Target, elongation factor P: MISAGDFRKGVTFVMDGHPYVVIDFQHVKPGKGAAFVRTKYKNLKTGSTREEAFNPSDKFPRAHIETKEMQYLYNDSDLYYFMDNETYEQVPLTLVEVEDAIKYLKENDSAIIKFYEGRPFQVEPPIFVELKVIETEPGVKGDTATNVTKAATVETGAIVYVPVFVNEGNIIKVDTRTGEYMSRV

Starting design, a 64-residue minibinder: SALEIVEALLPFFKEEFEIIIKKLKKLQREGKEDSPEYKILYEIKKEIADILYTLKQAEEELEQ

Here is the predicted structure of the unmutated complex.
Amino acid sequence: MISAGDFRKGVTFVMDGHPYVVIDFQHVKPGKGAAFVRTKYKNLKTGSTREEAFNPSDKFPRAHIETKEMQYLYNDSDLYYFMDNETYEQVPLTLVEVEDAIKYLKENDSAIIKFYEGRPFQVEPPIFVELKVIETEPGVKGDTATNVTKAATVETGAIVYVPVFVNEGNIIKVDTRTGEYMSRV
Amino acid sequence: SALEIVEALLPFFKEEFEIIIKKLKKLQREGKEDSPEYKILYEIKKEIADILYTLKQAEEELEQ
Repeated sequence: MISAGDFRKGVTFVMDGHPYVVIDFQHVKPGKGAAFVRTKYKNLKTGSTREEAFNPSDKFPRAHIETKEMQYLYNDSDLYYFMDNETYEQVPLTLVEVEDAIKYLKENDSAIIKFYEGRPFQVEPPIFVELKVIETEPGVKGDTATNVTKAATVETGAIVYVPVFVNEGNIIKVDTRTGEYMSRV
Repeated sequence: SALEIVEALLPFFKEEFEIIIKKLKKLQREGKEDSPEYKILYEIKKEIADILYTLKQAEEELEQ
């Protein structure tokens, strides 16, 4: 059992027989009235999201999640194939199932796949990835502080805001949890 | 025996798979994804991945 007062991003729970994951939360203590937890959560089976206020003492069963480290093999039409490192089983995932991770994943990279009752629902990329910049405005070297940024498109298609001294062809380190530029490699 | 053959082939194809991945990554860094070499190795990667799954399933079945 978990209480709503203990909700954090990524916590899974069951409500009314359906599995959910917390995607955002906010503890609220009004000047008058009872405290509550404003929670945004996603149905693991349908992918739909909702927002609701819970009493911090509300309790729910945990949803049991299995994780596997797998290798991203290739994309074929609308499916993304990941291979289990132990069984070599190839699991096809849809765009919806990979959408938050795929913009940071190169083929042949490892990722963590999350399953509920044998069905994949989420992919976690490595925390840090190194990606080549394929398009950005030219930069001026030497005079520009890192607080002046510009958009860059990386080889996986993501948009990353980078210092103006970063140029096309540079390889950059990206924190995949935030989408933020960490350093030039 | 069939099990002996499967258990000999598994590590061989696992090693070849790792070698192919390494070569694909090198060609990608060199910007050669459109080269005939990259395209050929990419298709071989997919075939060997299928072989690994088949061999692993066969091993598990024969051990029962």

The site lay across target strands and loops, with hydrophobic L73, Y74, M83 and Y88 alongside polar Q90, E107 and N108. The binder met it with two helices. Residues numbered up to 64 below are the binder's, and higher numbers are the target's. All structures and binding effects were computed, and none was measured. Each trial was compared with its parent, the best design so far.

## Trial 1: position 45

K to E at position 45 replaced a helix 2 lysine that hydrogen-bonded to target N108 and the L73 backbone. The substitution was predicted to be damaging. The binder adopted a different pose, with E45 hydrogen-bonding to T94, probably because glutamate could not replace lysine as a donor.

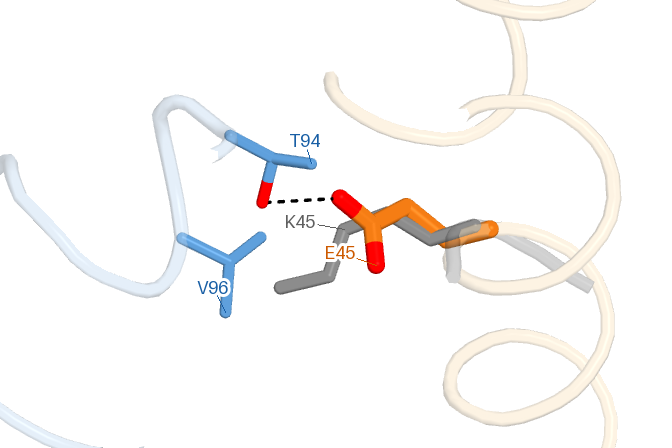
K to E at position 45 near target T94 and V96, with the old binder overlaid on the new pose (old side chain gray, new orange, target blue). The close-ups each come from a single predicted structure, whose polar contacts are dashed; the text follows the consensus of the predictions, so the two can differ.

## Trial 2: positions 21 and 46

I to L at position 21, in helix 1, accompanied K to R at position 46, in helix 2. The old residues rested against N108 and Y74, respectively. The pair was predicted to be tolerated, and the parent stayed. Both contacts survived, and additions including L21 against Q71 and F17 against L73 brought no evident benefit.

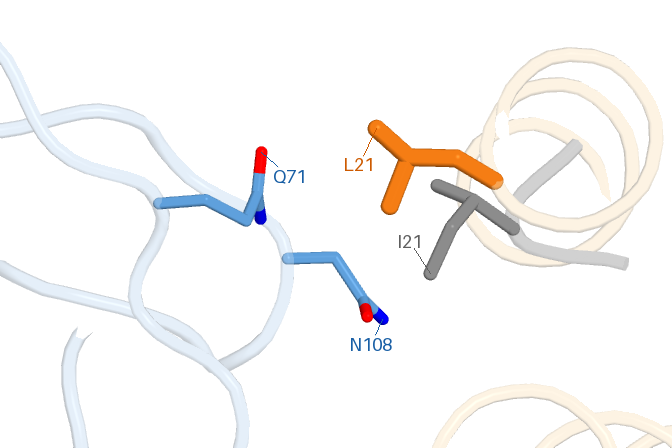
I to L at position 21, with target Q71 and N108.

## Trial 3: position 38

Y to L at position 38 removed a helix 2 tyrosine that grazed E107. The modelled interaction got weaker. Leucine found no lasting contact, though so faint a lost touch hardly explained the result.

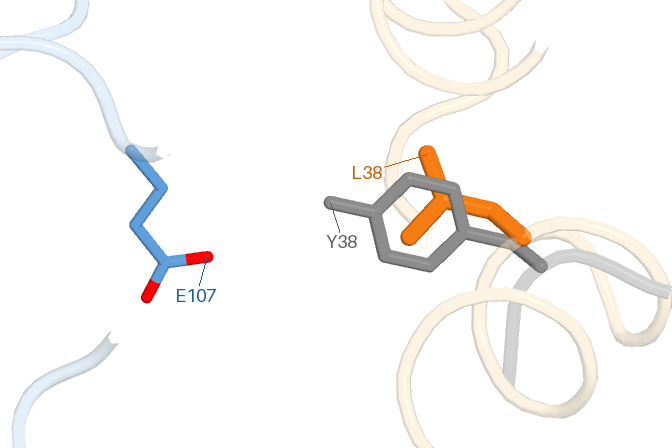
Y to L at position 38, with target E107.

## Trial 4: position 38

Y to N at position 38 replaced the same tyrosine near E107. Predicted binding was essentially unchanged, so the parent remained. Asparagine also lacked a lasting contact, while K14 settled against Y88. This position may suit a polar group better than a purely hydrophobic one.

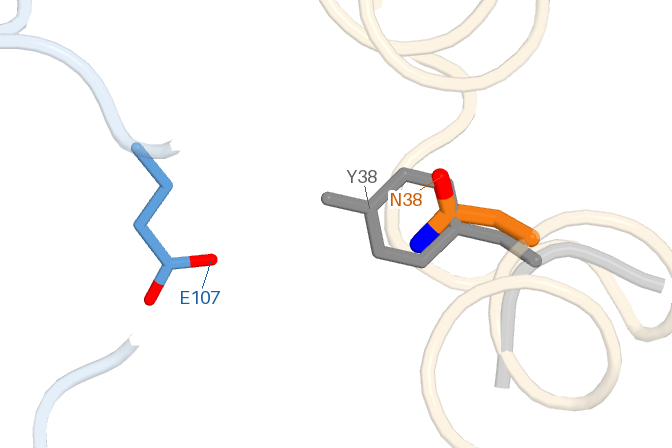
Y to N at position 38, with target E107.

## Trial 5: positions 28 and 49

Q to L at position 28 came with A to S at position 49. Q28, in helix 1, had brushed K132 and E155, and A49, in helix 2, had brushed L73, M83, Y88 and Q90. Together they were predicted to be damaging. L28 grazed only E155, and S49 hydrogen-bonded to Q90. Either leucine among charges or a hydroxyl among hydrophobic groups could have been responsible.

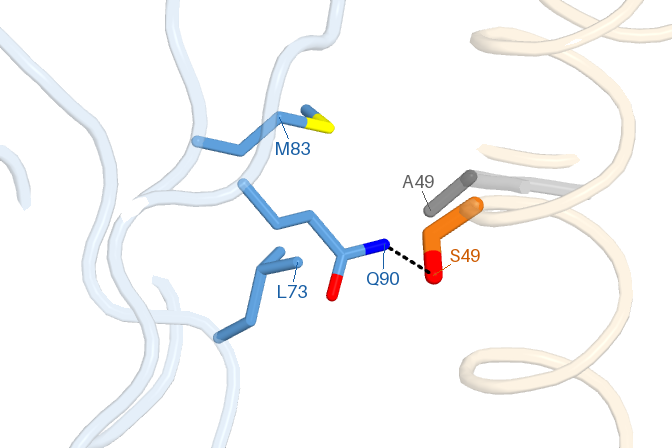
A to S at position 49, with target L73, M83 and Q90.

## Trial 6: positions 40 and 54

I to G at position 40 and T to A at position 54 altered helix 2 residues with no persistent target contact. The modelled interaction got stronger, and this design became the parent. Neither new residue engaged the target, so contacts did not explain the gain, and neither substitution could be credited alone.

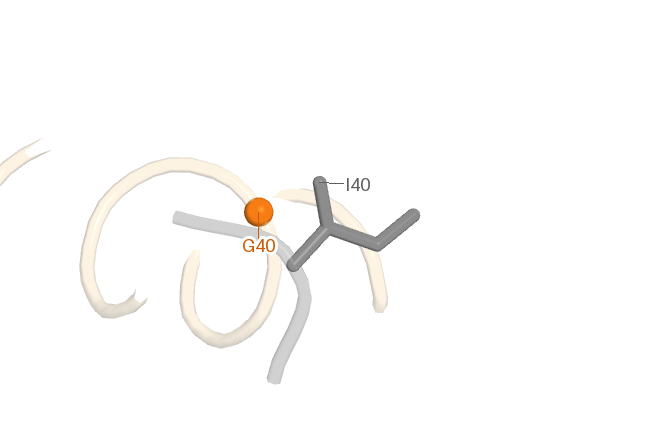
I to G at position 40, with no target residue near enough to draw.

## Trial 7: position 49

A to Y at position 49 put an aromatic ring where alanine had lightly touched L73, M83, Y88 and Q90. This was predicted to be severely damaging. No reliable pose emerged, suggesting that the space was too tight for tyrosine.

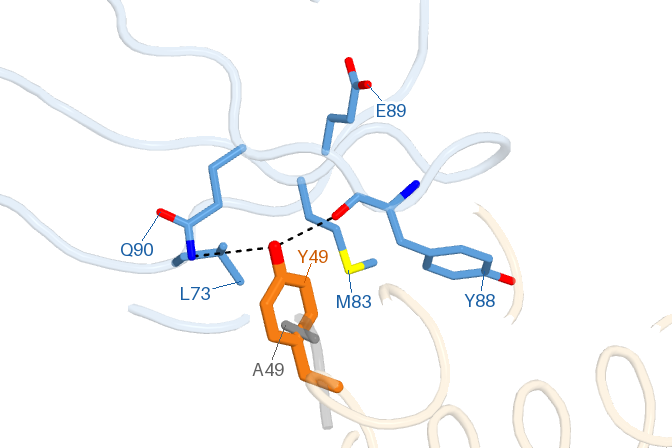
A to Y at position 49, with target L73, M83, Y88, E89 and Q90.

## Trial 8: position 52

L to F at position 52 enlarged a helix 2 residue lying against Y88. The modelled interaction got much weaker. Phenylalanine reached M83 as well as Y88, but its rigid ring probably fitted this surface less well than leucine.

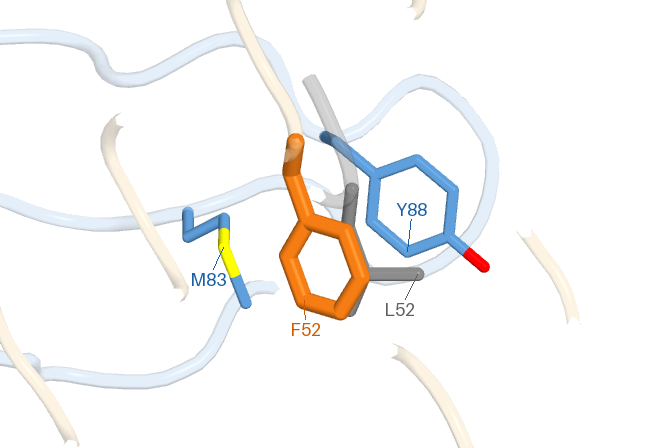
L to F at position 52, with target M83 and Y88.

## Trial 9: positions 17 and 28

Helix 1 received F to I at position 17 and Q to E at position 28. F17 had covered Q71, L73 and M83, while Q28 had skimmed K106, E107, K132 and E155. A weaker modelled interaction followed. I17 kept only M83, and E28 grazed E107, N108 and K132, while K14 and K25 gained contacts. Reduced packing or added negative charge near E107 may have contributed.

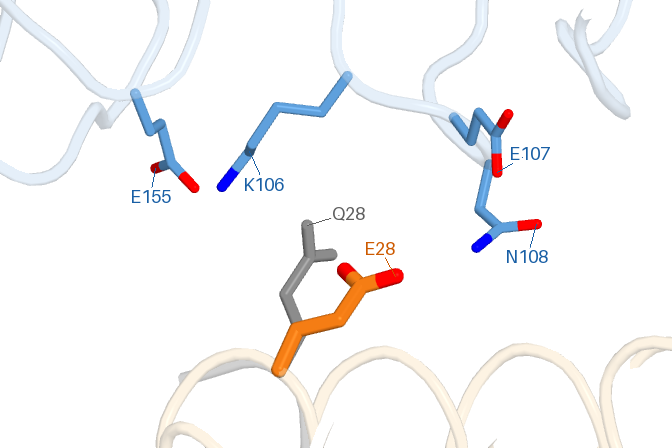
Q to E at position 28, with target K106, E107, N108 and E155.

## Trial 10: position 56

K to P at position 56 replaced a lysine resting on T87 and Y88. The substitution was predicted to be damaging. Proline only brushed T87, and Y53 lost Y88, although helix 1 gained contacts. Lacking a backbone NH, proline probably disturbed helix 2 besides shortening its reach.

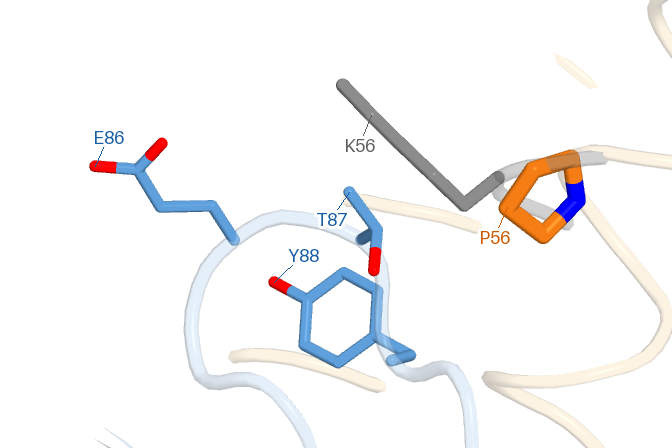
K to P at position 56, with target E86, T87 and Y88.

## Trial 11: position 45

K to V at position 45 exchanged the lysine bonded to N108 and the L73 backbone for a short hydrophobic residue. The modelled interaction got far weaker, and the binder could not be placed with confidence. Like glutamate, valine has no side-chain donor, which pointed to lysine's hydrogen bonds as an anchor.

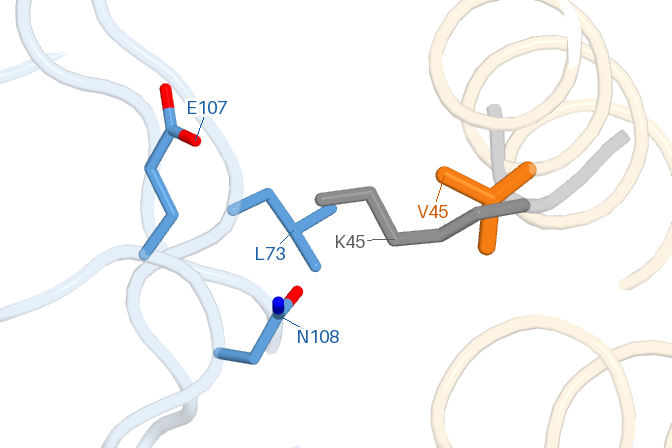
K to V at position 45, with target L73, E107 and N108.

## Trial 12: position 29

R to Y at position 29 replaced a helix 1 arginine salt-bridged to E130. It was predicted to be tolerated but was not carried forward. Tyrosine leaned on I171 instead, perhaps offsetting the lost charge pair.

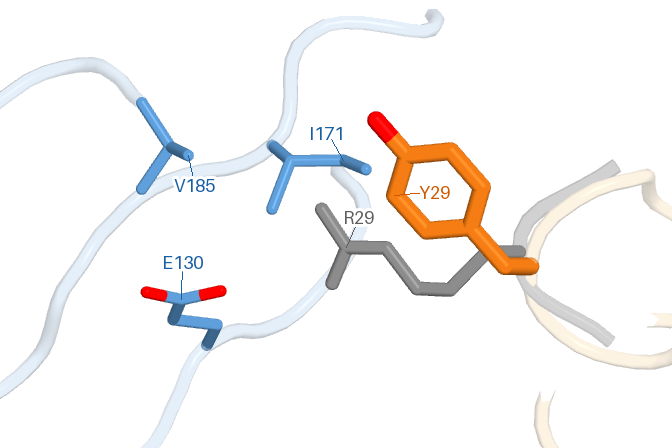
R to Y at position 29, with target E130, I171 and V185.

## Trial 13: positions 50 and 52

D to N at position 50 joined L to F at position 52 in helix 2. D50 had hydrogen-bonded to Q90, and L52 had contacted Y88. The combination was predicted to be highly damaging. N50 kept the bond and F52 added M83, while K25 lost N108 and E33 moved away from similarly charged E155. Given trial 8, phenylalanine probably sufficed to explain the drop.

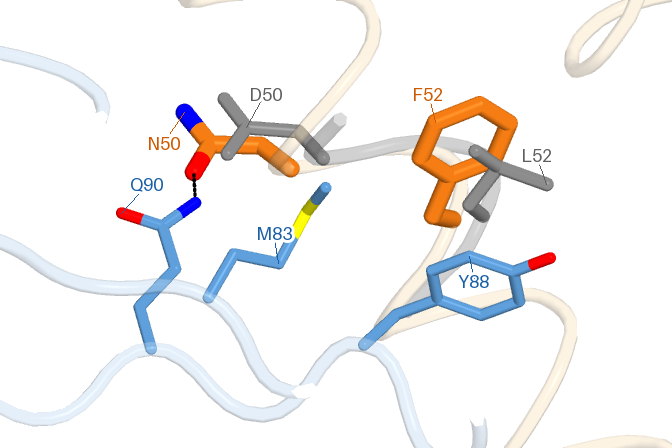
L to F at position 52 and D to N at position 50, with target M83, Y88 and Q90.

## Trial 14: position 50

D to E at position 50 lengthened the acidic side chain bonded to Q90. The modelled interaction held level, leaving the parent in place. Glutamate preserved the hydrogen bond, which apparently accommodated either length.

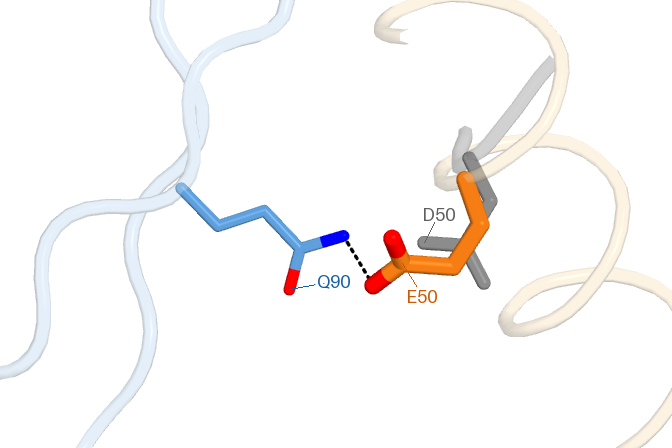
D to E at position 50, with target Q90.

## Trial 15: positions 14 and 17

K to D at position 14 and F to V at position 17 both fell in helix 1. K14 had grazed Y88, and F17 had covered Q71, L73 and M83. The pair was predicted to be tolerated, without displacing the parent. V17 lost steady contact, but D14 hydrogen-bonded to Y88, L10 met Y88, L24 met N108, and I21 shifted from N108 to Q71. These adjustments may have compensated for the missing ring.

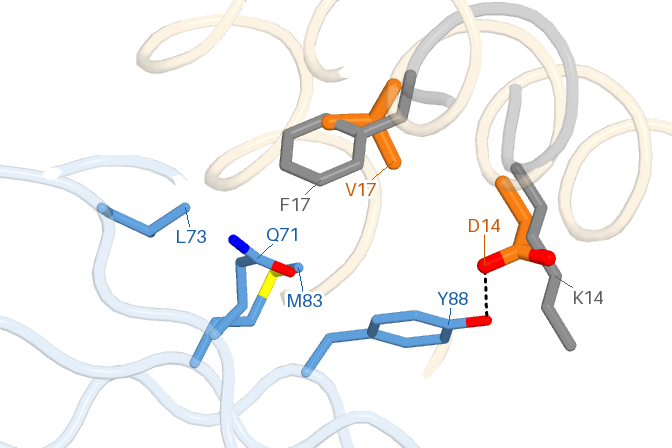
F to V at position 17 and K to D at position 14, with target Q71, L73, M83 and Y88.

## Trial 16: position 46

K to L at position 46 replaced the lysine lying against Y74. This was predicted to be advantageous, and the design became the parent. Leucine kept Y74, while L10, I21 and L24 gained contacts with Y88, Q71 and N108, respectively. An uncharged side chain probably covered the ring at a lower desolvation cost than lysine or arginine.

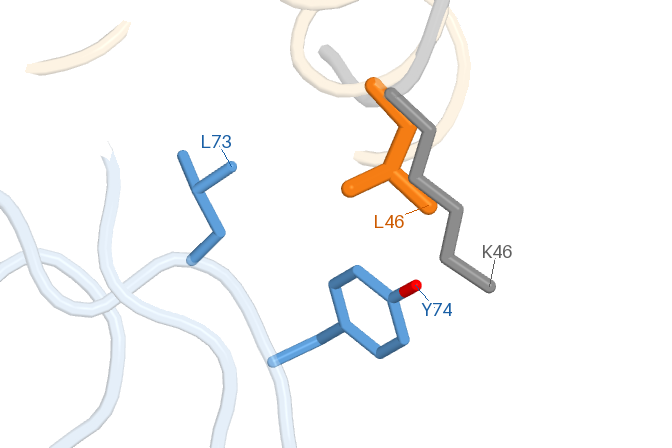
K to L at position 46, with target L73 and Y74.

## Trial 17: position 60

E to I at position 60 changed a residue late in helix 2 that had no lasting target contact. Predicted binding stayed about the same, and the parent was kept. Isoleucine made no lasting contact either, consistent with a position outside the interface.

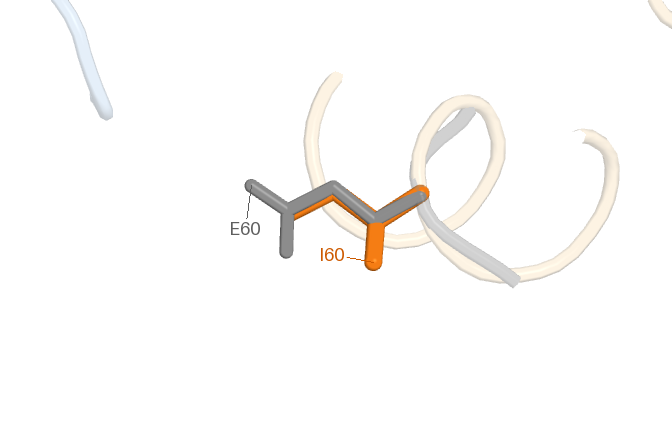
E to I at position 60, with no target residue near enough to draw.

## Final design

The best design came from trial 16: SALEIVEALLPFFKEEFEIIIKKLKKLQREGKEDSPEYKGLYEIKLEIADILYALKQAEEELEQ

It carried I to G at position 40, K to L at position 46 and T to A at position 54. Its modelled interaction was far stronger than the starting design's, and its interface was predicted with confidence.

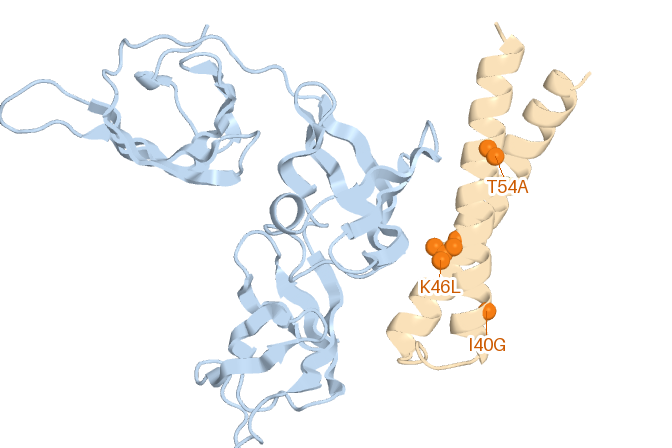
The final complex, with the target pale blue, the binder pale orange and the substituted side chains as orange spheres.

## What the target wants

The predictions favored lysine at binder position 45, donating hydrogen bonds to target N108 and the L73 backbone, with leucine at 46 against Y74, a small alanine at 49 against L73, and leucine at 52 against Y88. Either aspartate or glutamate at 50 served Q90, and lysine at 56 covered T87 and Y88. Binder Y42 and Y53 also lined the interface but were never varied.

Helix 1 supplied packing through F17, I21 and their neighbors, and accepted some rearrangement. The predictions disfavored glutamate or valine at 45, aromatic bulk at 49 or 52, proline at 56 and leucine at 38. Overall they favored side chains matched to the local space and polarity, since extra contacts alone often brought no predicted gain.